Editing an antibody Fv against a DUF3630 family protein

The starting design was an antibody Fv modelled against a DUF3630 family protein from the Alteromonas/Salinimonas group, possibly a single domain of it. All structures and changes in binding described here were computed, not measured.

Target: MQQLNSETIRQALSSQSDIIQVQMALPATPLKTEQFIHELAQAGGFRASNIDWGADRCQAILTKQDISAVLCIEWLCEAIWIEPTGTTDLVQIWHAFGLR

Starting design: VH: EVQLQQSGPELVKPGASVKVSCKASGYGTTSFVIYWVKQNHGESLEWIAYIDALDGETFYNQKFQGKATVTLDKSSSTAFMHLNSLTSEDSAVYYCARIFAIELFWGQGTLVTVSA VL: QAVVTQESALTTSPGETVTLTCRSSTGAITEKDHVNWVQEKPDHLFSGLIGVTTKRVPGVPARFSGSLTGDKAVLTITGAQTEDEAIYFCALELPDSLVFGGGTKLTVL

A model of the two together, with the target as the first chain:
Amino acid sequence: MQQLNSETIRQALSSQSDIIQVQMALPATPLKTEQFIHELAQAGGFRASNIDWGADRCQAILTKQDISAVLCIEWLCEAIWIEPTGTTDLVQIWHAFGLR
Amino acid sequence: EVQLQQSGPELVKPGASVKVSCKASGYGTTSFVIYWVKQNHGESLEWIAYIDALDGETFYNQKFQGKATVTLDKSSSTAFMHLNSLTSEDSAVYYCARIFAIELFWGQGTLVTVSA
Amino acid sequence: QAVVTQESALTTSPGETVTLTCRSSTGAITEKDHVNWVQEKPDHLFSGLIGVTTKRVPGVPARFSGSLTGDKAVLTITGAQTEDEAIYFCALELPDSLVFGGGTKLTVL
Repeated sequence: MQQLNSETIRQALSSQSDIIQVQMALPATPLKTEQFIHELAQAGGFRASNIDWGADRCQAILTKQDISAVLCIEWLCEAIWIEPTGTTDLVQIWHAFGLR
Repeated sequence: EVQLQQSGPELVKPGASVKVSCKASGYGTTSFVIYWVKQNHGESLEWIAYIDALDGETFYNQKFQGKATVTLDKSSSTAFMHLNSLTSEDSAVYYCARIFAIELFWGQGTLVTVSA
Repeated sequence: QAVVTQESALTTSPGETVTLTCRSSTGAITEKDHVNWVQEKPDHLFSGLIGVTTKRVPGVPARFSGSLTGDKAVLTITGAQTEDEAIYFCALELPDSLVFGGGTKLTVL
């Protein structure tokens, strides 16, 4: 299983409207997806939990101290993105990944 | 709601080749992984290979490297498995399957019979 | 090389709860692993039951459930029915491969 490094992940992130898009290849299997979720979370200092599988989608909760978000993966749309939740502002997530 | 329709049975001689097709239809046909599976006479199952529909990347069971080649035609949503240099040991039912999280869809199987 | 082991045969009666197990030679099956369960009925009819170890495939009866117990994956049929007579395979998902168990033939008398 190929591990992802934090710099590759940071270079794949872009801010757009109310989300952070993750411009990376979608994992091919559910097992690789769960590894991807944990590696992506770790790159921002988040813990990933509550991984929830749908037909062509997967979601996970990302938490770091007072910061919370949901990571979304949709295979039909070929999209990966992060949305803030609760009182978290998108900028807090952006900064958690070490981006300015 | 995804359906996998395989090509019909094959009766071939030793040394020949066969190409099994697996056409996906229904919702979500553009992004999926297809597995190929052999069912032996004792009804046991062996994984042959899978192909990632997104980038065409393939992974093979070492036992079937050199025997099987899997490919995908995205425009027709059809996966293929080519078996070469057939022997009587290759006589089996072959399946394609979409095995991805809660999507576990199997084709109807393709009987391949290798007979002198 | 992982070897996946299942009971070769089990017999139950309608209304009983039956448990089928799936073990790996390479170690305990944990929440970091994924196991799929599939049912084969006569004439090579395969139907997926459980994905990602615990999630029921849409449309599968609620009597089927997947779980982890100790070091193995488990398929439980709560209140078995006569139509549940079939062969049940587990499949262990590995990063770049898939390993099937030998299958369990369930007889419902």

Numbering runs sequentially along each chain, not by an antibody scheme, and binder residues are marked VH or VL. The Fv sat over target residues A28 to E34 and the neighbouring stretch from W53 to D56. In CDR-H3, VH F100 lay across target A28, T29, P30, W53 and W75, while VH R98 paired with target D56. In CDR-L3, VL E93 hydrogen-bonded to target T29 and the backbone of target L31. Each trial was made on the parent sequence, meaning the best design up to that point.

Trial 1. The VH V33I variant was predicted to bind about as strongly as the parent sequence. In CDR-H1, the valine had rested against target A28, whereas the isoleucine only grazed target A28 and T29. The extra carbon apparently found no useful space to fill, and the edit was dropped.

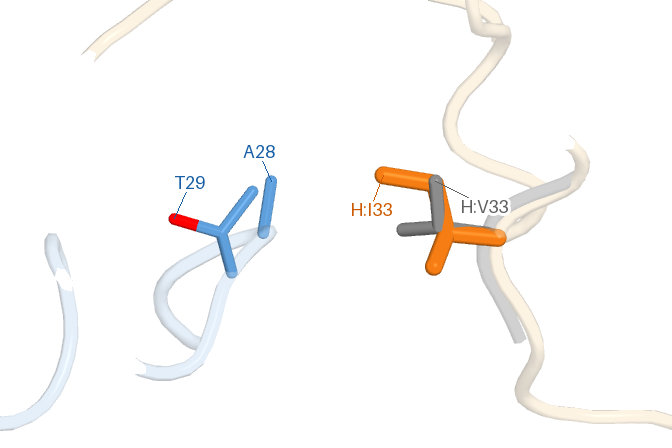
VH V33I beside target A28 and T29, with the old side chain in gray, the new one in orange and target residues in blue. These views use one predicted model apiece and draw its polar contacts as dashes; the text follows the consensus of the predictions, so the two can differ.

Trial 2. VH Y35E was likely a large setback. The tyrosine had made only marginal contact with target T29, and with glutamate the complex could not be placed reliably. So light a contact hardly explained the loss. This position usually lies near the junction of VH and VL, where replacing a ring with a charge may have undermined the loops. The tyrosine stayed.

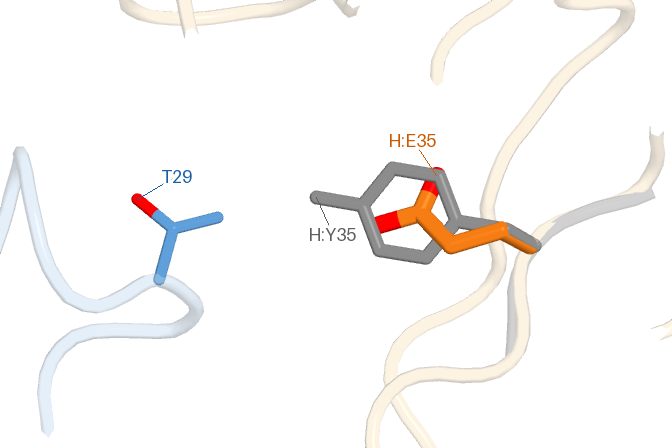
VH Y35E with target T29.

Trial 3. With VL K32F, the binder's predicted hold on the target was essentially unchanged. Lysine and phenylalanine alike only brushed target L31 from CDR-L1. An aromatic ring can pair well with leucine, but this one seemed too peripheral to bury much surface. The edit was not kept.

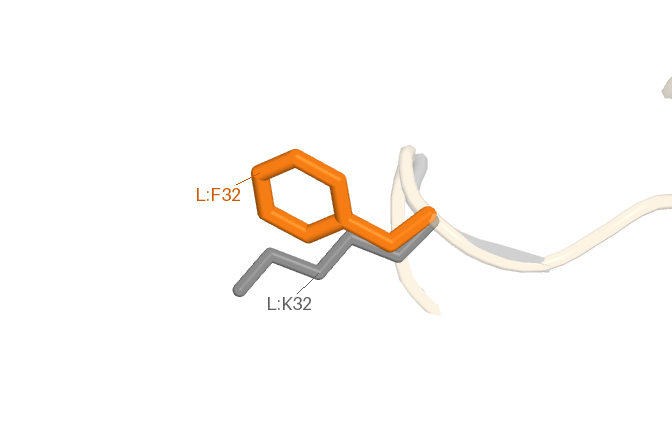
VL K32F, with no target residue close enough to be drawn.

Trial 4. The VH G28T + VH E103R + VL H34F variant was expected to bind far more tightly than the parent sequence. VH E103 had sat against target A55 with its negative charge close to target D56, and arginine turned that likely repulsion into a salt bridge. VL F34 gave up the histidine's hydrogen bond to target E34 but lay against target P30, L31 and E34, a good match for the nonpolar proline and leucine. VH position 28 stayed peripheral, trading faint contacts with target D56 and L76 for one with target E78.

The pose also shifted. VH S31 gained a hydrogen bond to the backbone of target L26, VH V33 met target T29, and VH L54 reached target A25. Packing was lost between VH S31 and target W75, VH Y50 and target T29, and VH D52 and target A28. Charge matching and better burial were both plausible contributors, though no edit could be credited alone. All three entered the parent sequence.

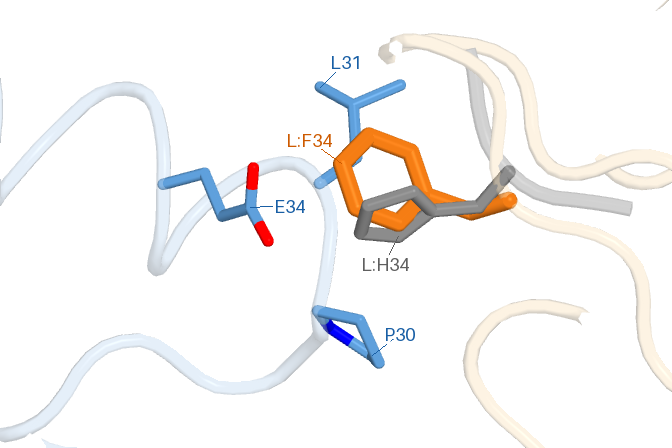
VL H34F with target P30, L31 and E34.

Trial 5. My guess from the models was that VH T30S + VH D52W + VH I99L weakened binding. VH T30 had made a backbone hydrogen bond to target E78, which the serine merely skimmed. VH W52 leaned on target L26 and A28 but gave up the aspartate's salt bridge to target K32. VH I99 had covered target T29 and P30, while leucine made no lasting contact. VH F100 moved onto target A28 and T29, and VH S31 lost its bond to target L26. The new packing apparently did not repay these combined losses, and the edits were discarded.

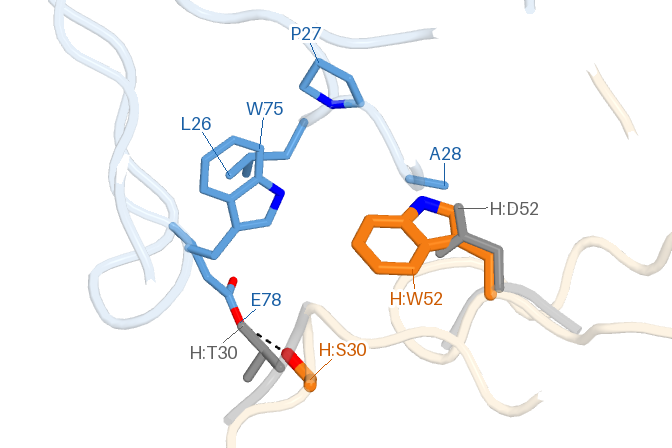
VH D52W and VH T30S with target L26, P27, A28, W75 and E78, the old binder laid onto the new pose.

Trial 6. The VH F59Y variant was predicted to bind less strongly than the parent sequence. The CDR-H2 phenylalanine had no persistent target contact, and the tyrosine just reached target K32 without a hydrogen bond. These contacts did not explain the decline. The phenylalanine was retained.

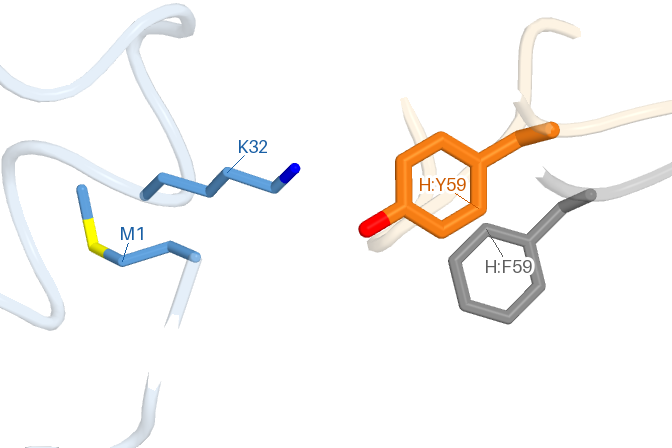
VH F59Y with target M1 and K32.

Trial 7. VL K55L was likely an improvement. In the parent sequence, this CDR-L2 lysine had hydrogen-bonded to the backbone of target W53. Leucine instead settled against target W53 and G54, and elsewhere VH E57 gained a hydrogen bond to the backbone of target M1. A tryptophan and a glycine offer a fairly flat, uncharged surface, which probably suited a hydrocarbon side chain better than a charge that is costly to take out of water. The edit joined the parent sequence.

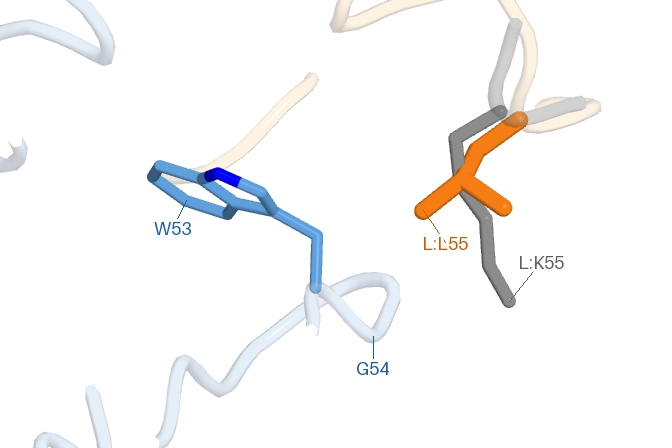
VL K55L with target W53 and G54.

Trial 8. With VL P95N, the modelled grip on the target stayed about the same. The CDR-L3 proline had rested on target L31, which asparagine touched only lightly, while VL D96 gained a salt bridge to target K32. The changes may have offset each other, or the proline contact may have been worth little. The edit was set aside.

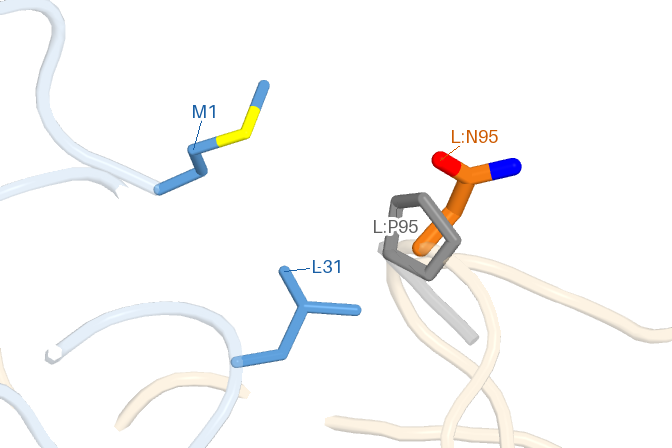
VL P95N with target M1 and L31.

Trial 9. The VH D55E + VH I102L + VL L94V variant was expected to bind far less tightly than the parent sequence. VH D55 had hydrogen-bonded to target Q2, but the longer glutamate only grazed target A25. VH I102 had spanned target W53 and A55, and leucine kept only the alanine. VL position 94 remained at the fringe of target L31.

The pose moved, putting VH V33 on target A28 and VH F100 on target A28 and T29. VH V33 and VH I99 left target T29, and VH E57 lost target M1. Although each edit was chemically conservative, reach and branching seemed to matter at one or both VH sites. None was carried forward.

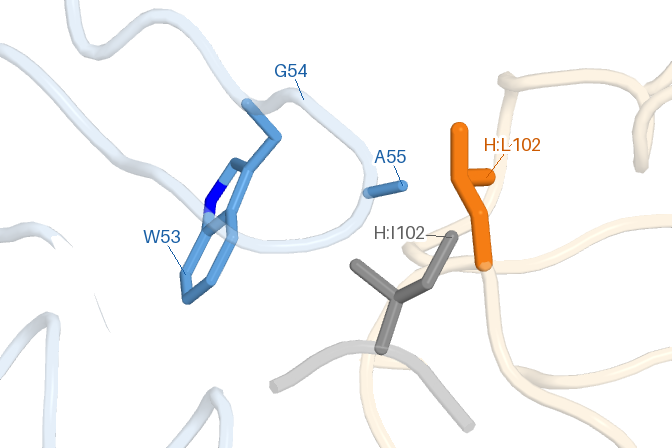
VH I102L with target W53, G54 and A55.

Trial 10. My reading of the prediction was that VH S31W greatly weakened binding. The serine's hydrogen bond to the backbone of target L26 gave way to a ring lying against target A28 and W75. The pose shifted, and VH F100 took over target T29 and P30 as VH I99 lost both and VH V33 lost target T29. In this sequence, the bulky ring seemed to fit only by unseating the neighbouring loops. The serine stayed.

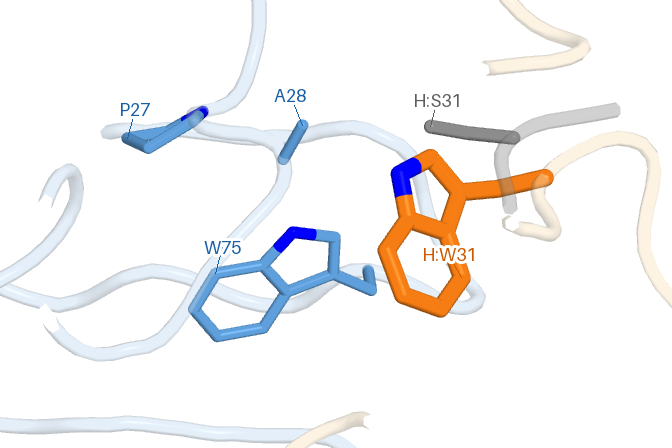
VH S31W with target P27, A28 and W75, the old binder laid onto the new pose.

Trial 11. The VL E93R variant was predicted to bind far less strongly than the parent sequence. The glutamate had nestled against target T29 and L31, hydrogen-bonding to the threonine and to the leucine's backbone. With arginine, no dependable binding arrangement emerged. A carboxylate accepts hydrogen bonds, whereas arginine's longer, positive side chain donates them, so it probably could not serve the same partners. The edit was rejected.

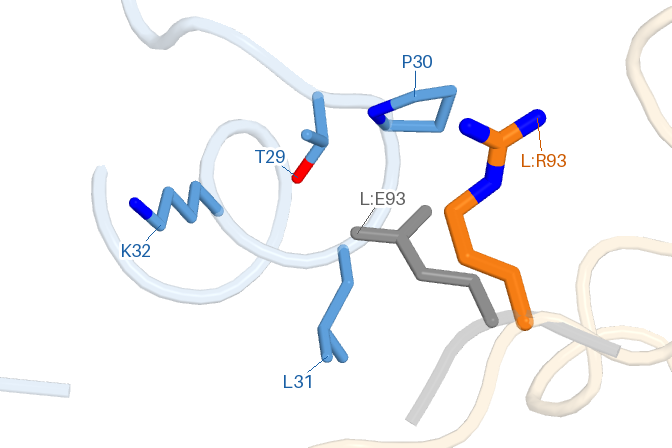
VL E93R with target T29, P30, L31 and K32.

Trial 12. VL L94I was likely a wash. Both isomers made only glancing contact with target L31, as valine had in trial 9. The target appeared to sense little of the side chain's shape here, and the parent sequence was unchanged.

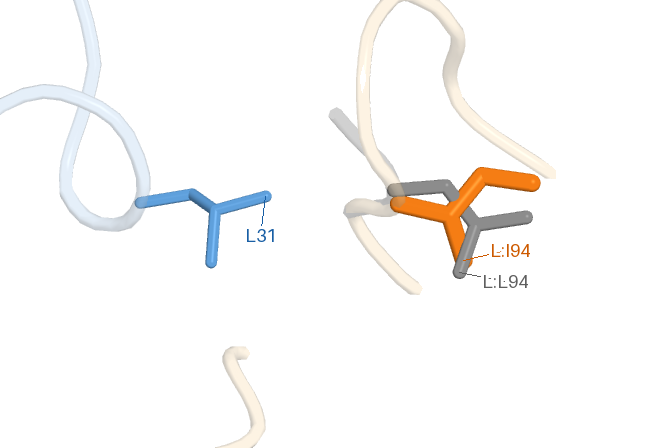
VL L94I with target L31.

Trial 13. With VH T28N + VH F59I + VL F34H, the predicted hold on the target loosened sharply. VH N28 lay against target L76, where the threonine had only brushed target E78, and VH I59 just reached target K32. The restored VL H34 hydrogen-bonded to target E34 and the backbone of target L31, but lacked the phenylalanine's contact with target W53.

The pose shifted, with VH F100 again on target A28 and T29 and VH L54 on target E78. VH Y27 lost target L76, VH V33 lost target T29, and VH E57 lost target M1. Together with trial 4, this suggested that nonpolar coverage at VL position 34 outweighed hydrogen bonds, though neither trial isolated it. The edits were dropped.

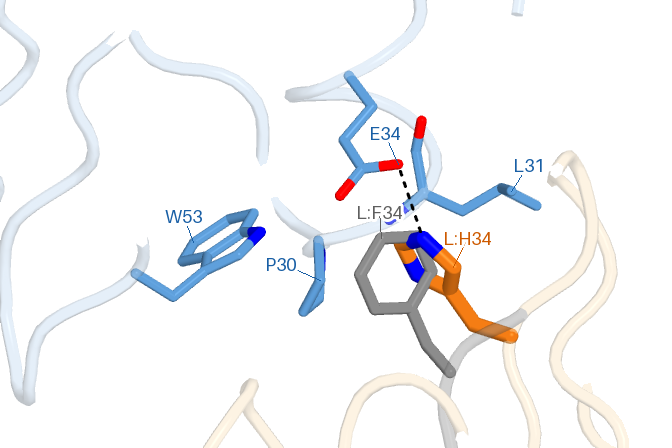
VL F34H with target P30, L31, E34 and W53.

Trial 14. The VL P95D variant was expected to bind about as well as the parent sequence. Like asparagine before it, aspartate kept only a faint contact with target L31, and VH V33 also slipped off target T29. No new salt bridge appeared this time, which suggested that the proline's packing was dispensable. With no gain, the edit was not adopted.

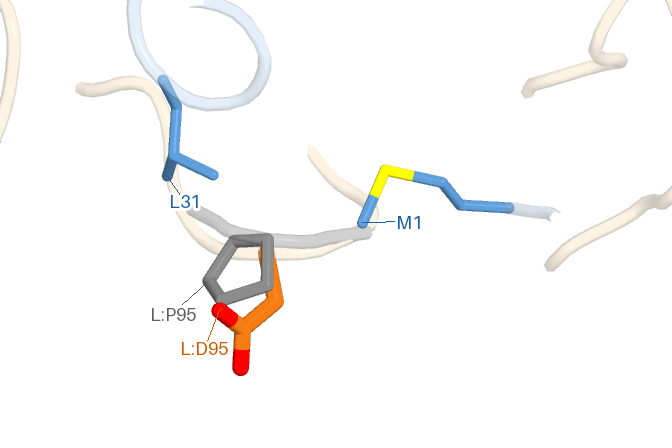
VL P95D with target M1 and L31.

Trial 15. My guess from the models was that VH S31W + VH E57V + VH I99W left binding about unchanged. VH W31 again gave up the serine's hydrogen bond, but now spread over target Q2, A25, P27, A28 and K32. VH V57 lost the glutamate's bond to target M1 and found no stable replacement. VH W99 preserved the isoleucine's coverage of target T29 and P30. Elsewhere, VH L54 met target Q2 and VL E93 lost its packing against target T29.

The contrast with trial 10 showed that the predicted cost of VH W31 depended on the accompanying edits. Keeping position 99 seated may have let the ring find a different surface. The parent sequence was retained.

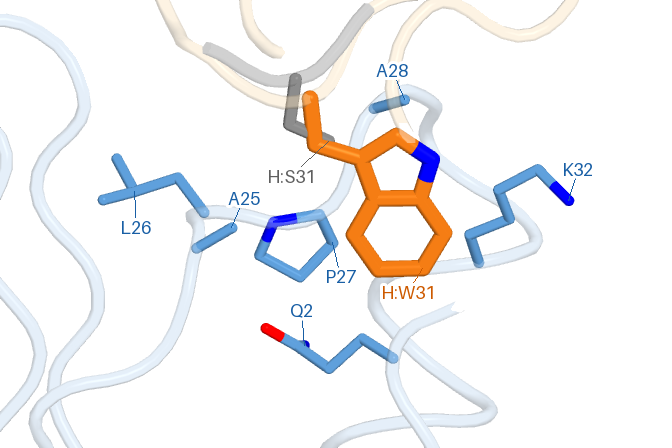
VH S31W with target Q2, A25, L26, P27, A28 and K32.

Trial 16. The VH S31T + VH F32H + VL P58K variant was predicted to bind far less strongly than the parent sequence. VH T31 leaned on target W75 instead of bonding to target L26. VH H32 gained a hydrogen bond to target D56, where the phenylalanine had only skimmed target A28. VL K58 lost the proline's contact with target A55 and made no other that persisted.

The pose moved, bringing VH V33 onto target A28 and VH F100 onto target A28 and T29. VH V33 and VH I99 left target T29, and VH E57 left target M1. One new hydrogen bond apparently could not compensate, and the edits were discarded.

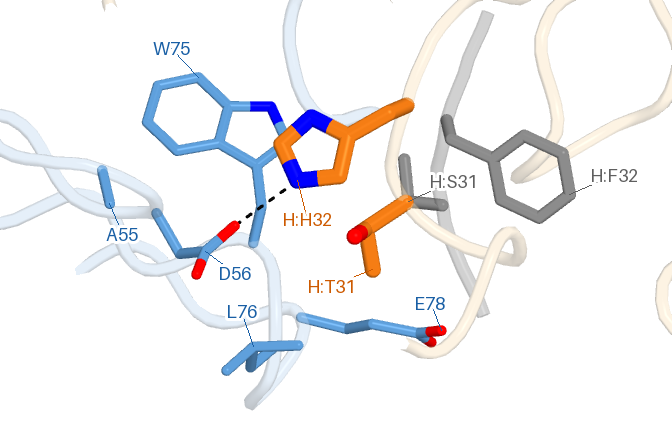
VH S31T and VH F32H with target A55, D56, W75, L76 and E78, the old binder laid onto the new pose.

The best design overall came from trial 7 and carried VH G28T + VH E103R + VL H34F + VL K55L. It was predicted to bind far more strongly than the starting design, with a confidently modelled interface.

Final design: VH: EVQLQQSGPELVKPGASVKVSCKASGYTTTSFVIYWVKQNHGESLEWIAYIDALDGETFYNQKFQGKATVTLDKSSSTAFMHLNSLTSEDSAVYYCARIFAIRLFWGQGTLVTVSA VL: QAVVTQESALTTSPGETVTLTCRSSTGAITEKDFVNWVQEKPDHLFSGLIGVTTLRVPGVPARFSGSLTGDKAVLTITGAQTEDEAIYFCALELPDSLVFGGGTKLTVL

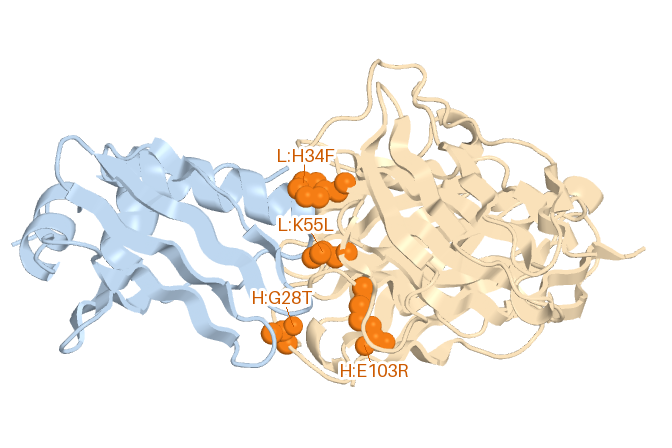
The whole final complex, with the target in pale blue, the binder in pale orange and side chains that differ from the start as orange spheres.

The predictions favored nonpolar coverage of target P30, L31, W53, G54 and A55. This came from VL F34, VL V52, VL L55, VL P58 and VH I102, with the leucine the only gain traced to a single edit. They also favored a pose with VH I99 over target T29 and P30, and VH F100 against target W75 and L76. The return of VH F100 to target A28 and T29 repeatedly accompanied weaker predicted binding.

Around that patch, the favored polar groups were an acceptor at VL E93 for target T29 and L31, a small hydroxyl at VH S31 for the backbone of target L26, and an aspartate at VH D55 for target Q2. Arginine at VH position 103 belonged to the favored design, although its salt bridge to target D56 was not among the final contacts, so removing the glutamate may have been the useful part.

The predictions argued against a positive charge at VL position 93, an acid in place of VH Y35, tyrosine at VH position 59, and tryptophan at VH position 31 without accompanying edits. The single edits tried at VH position 33 and VL positions 32, 94 and 95 made little predicted difference.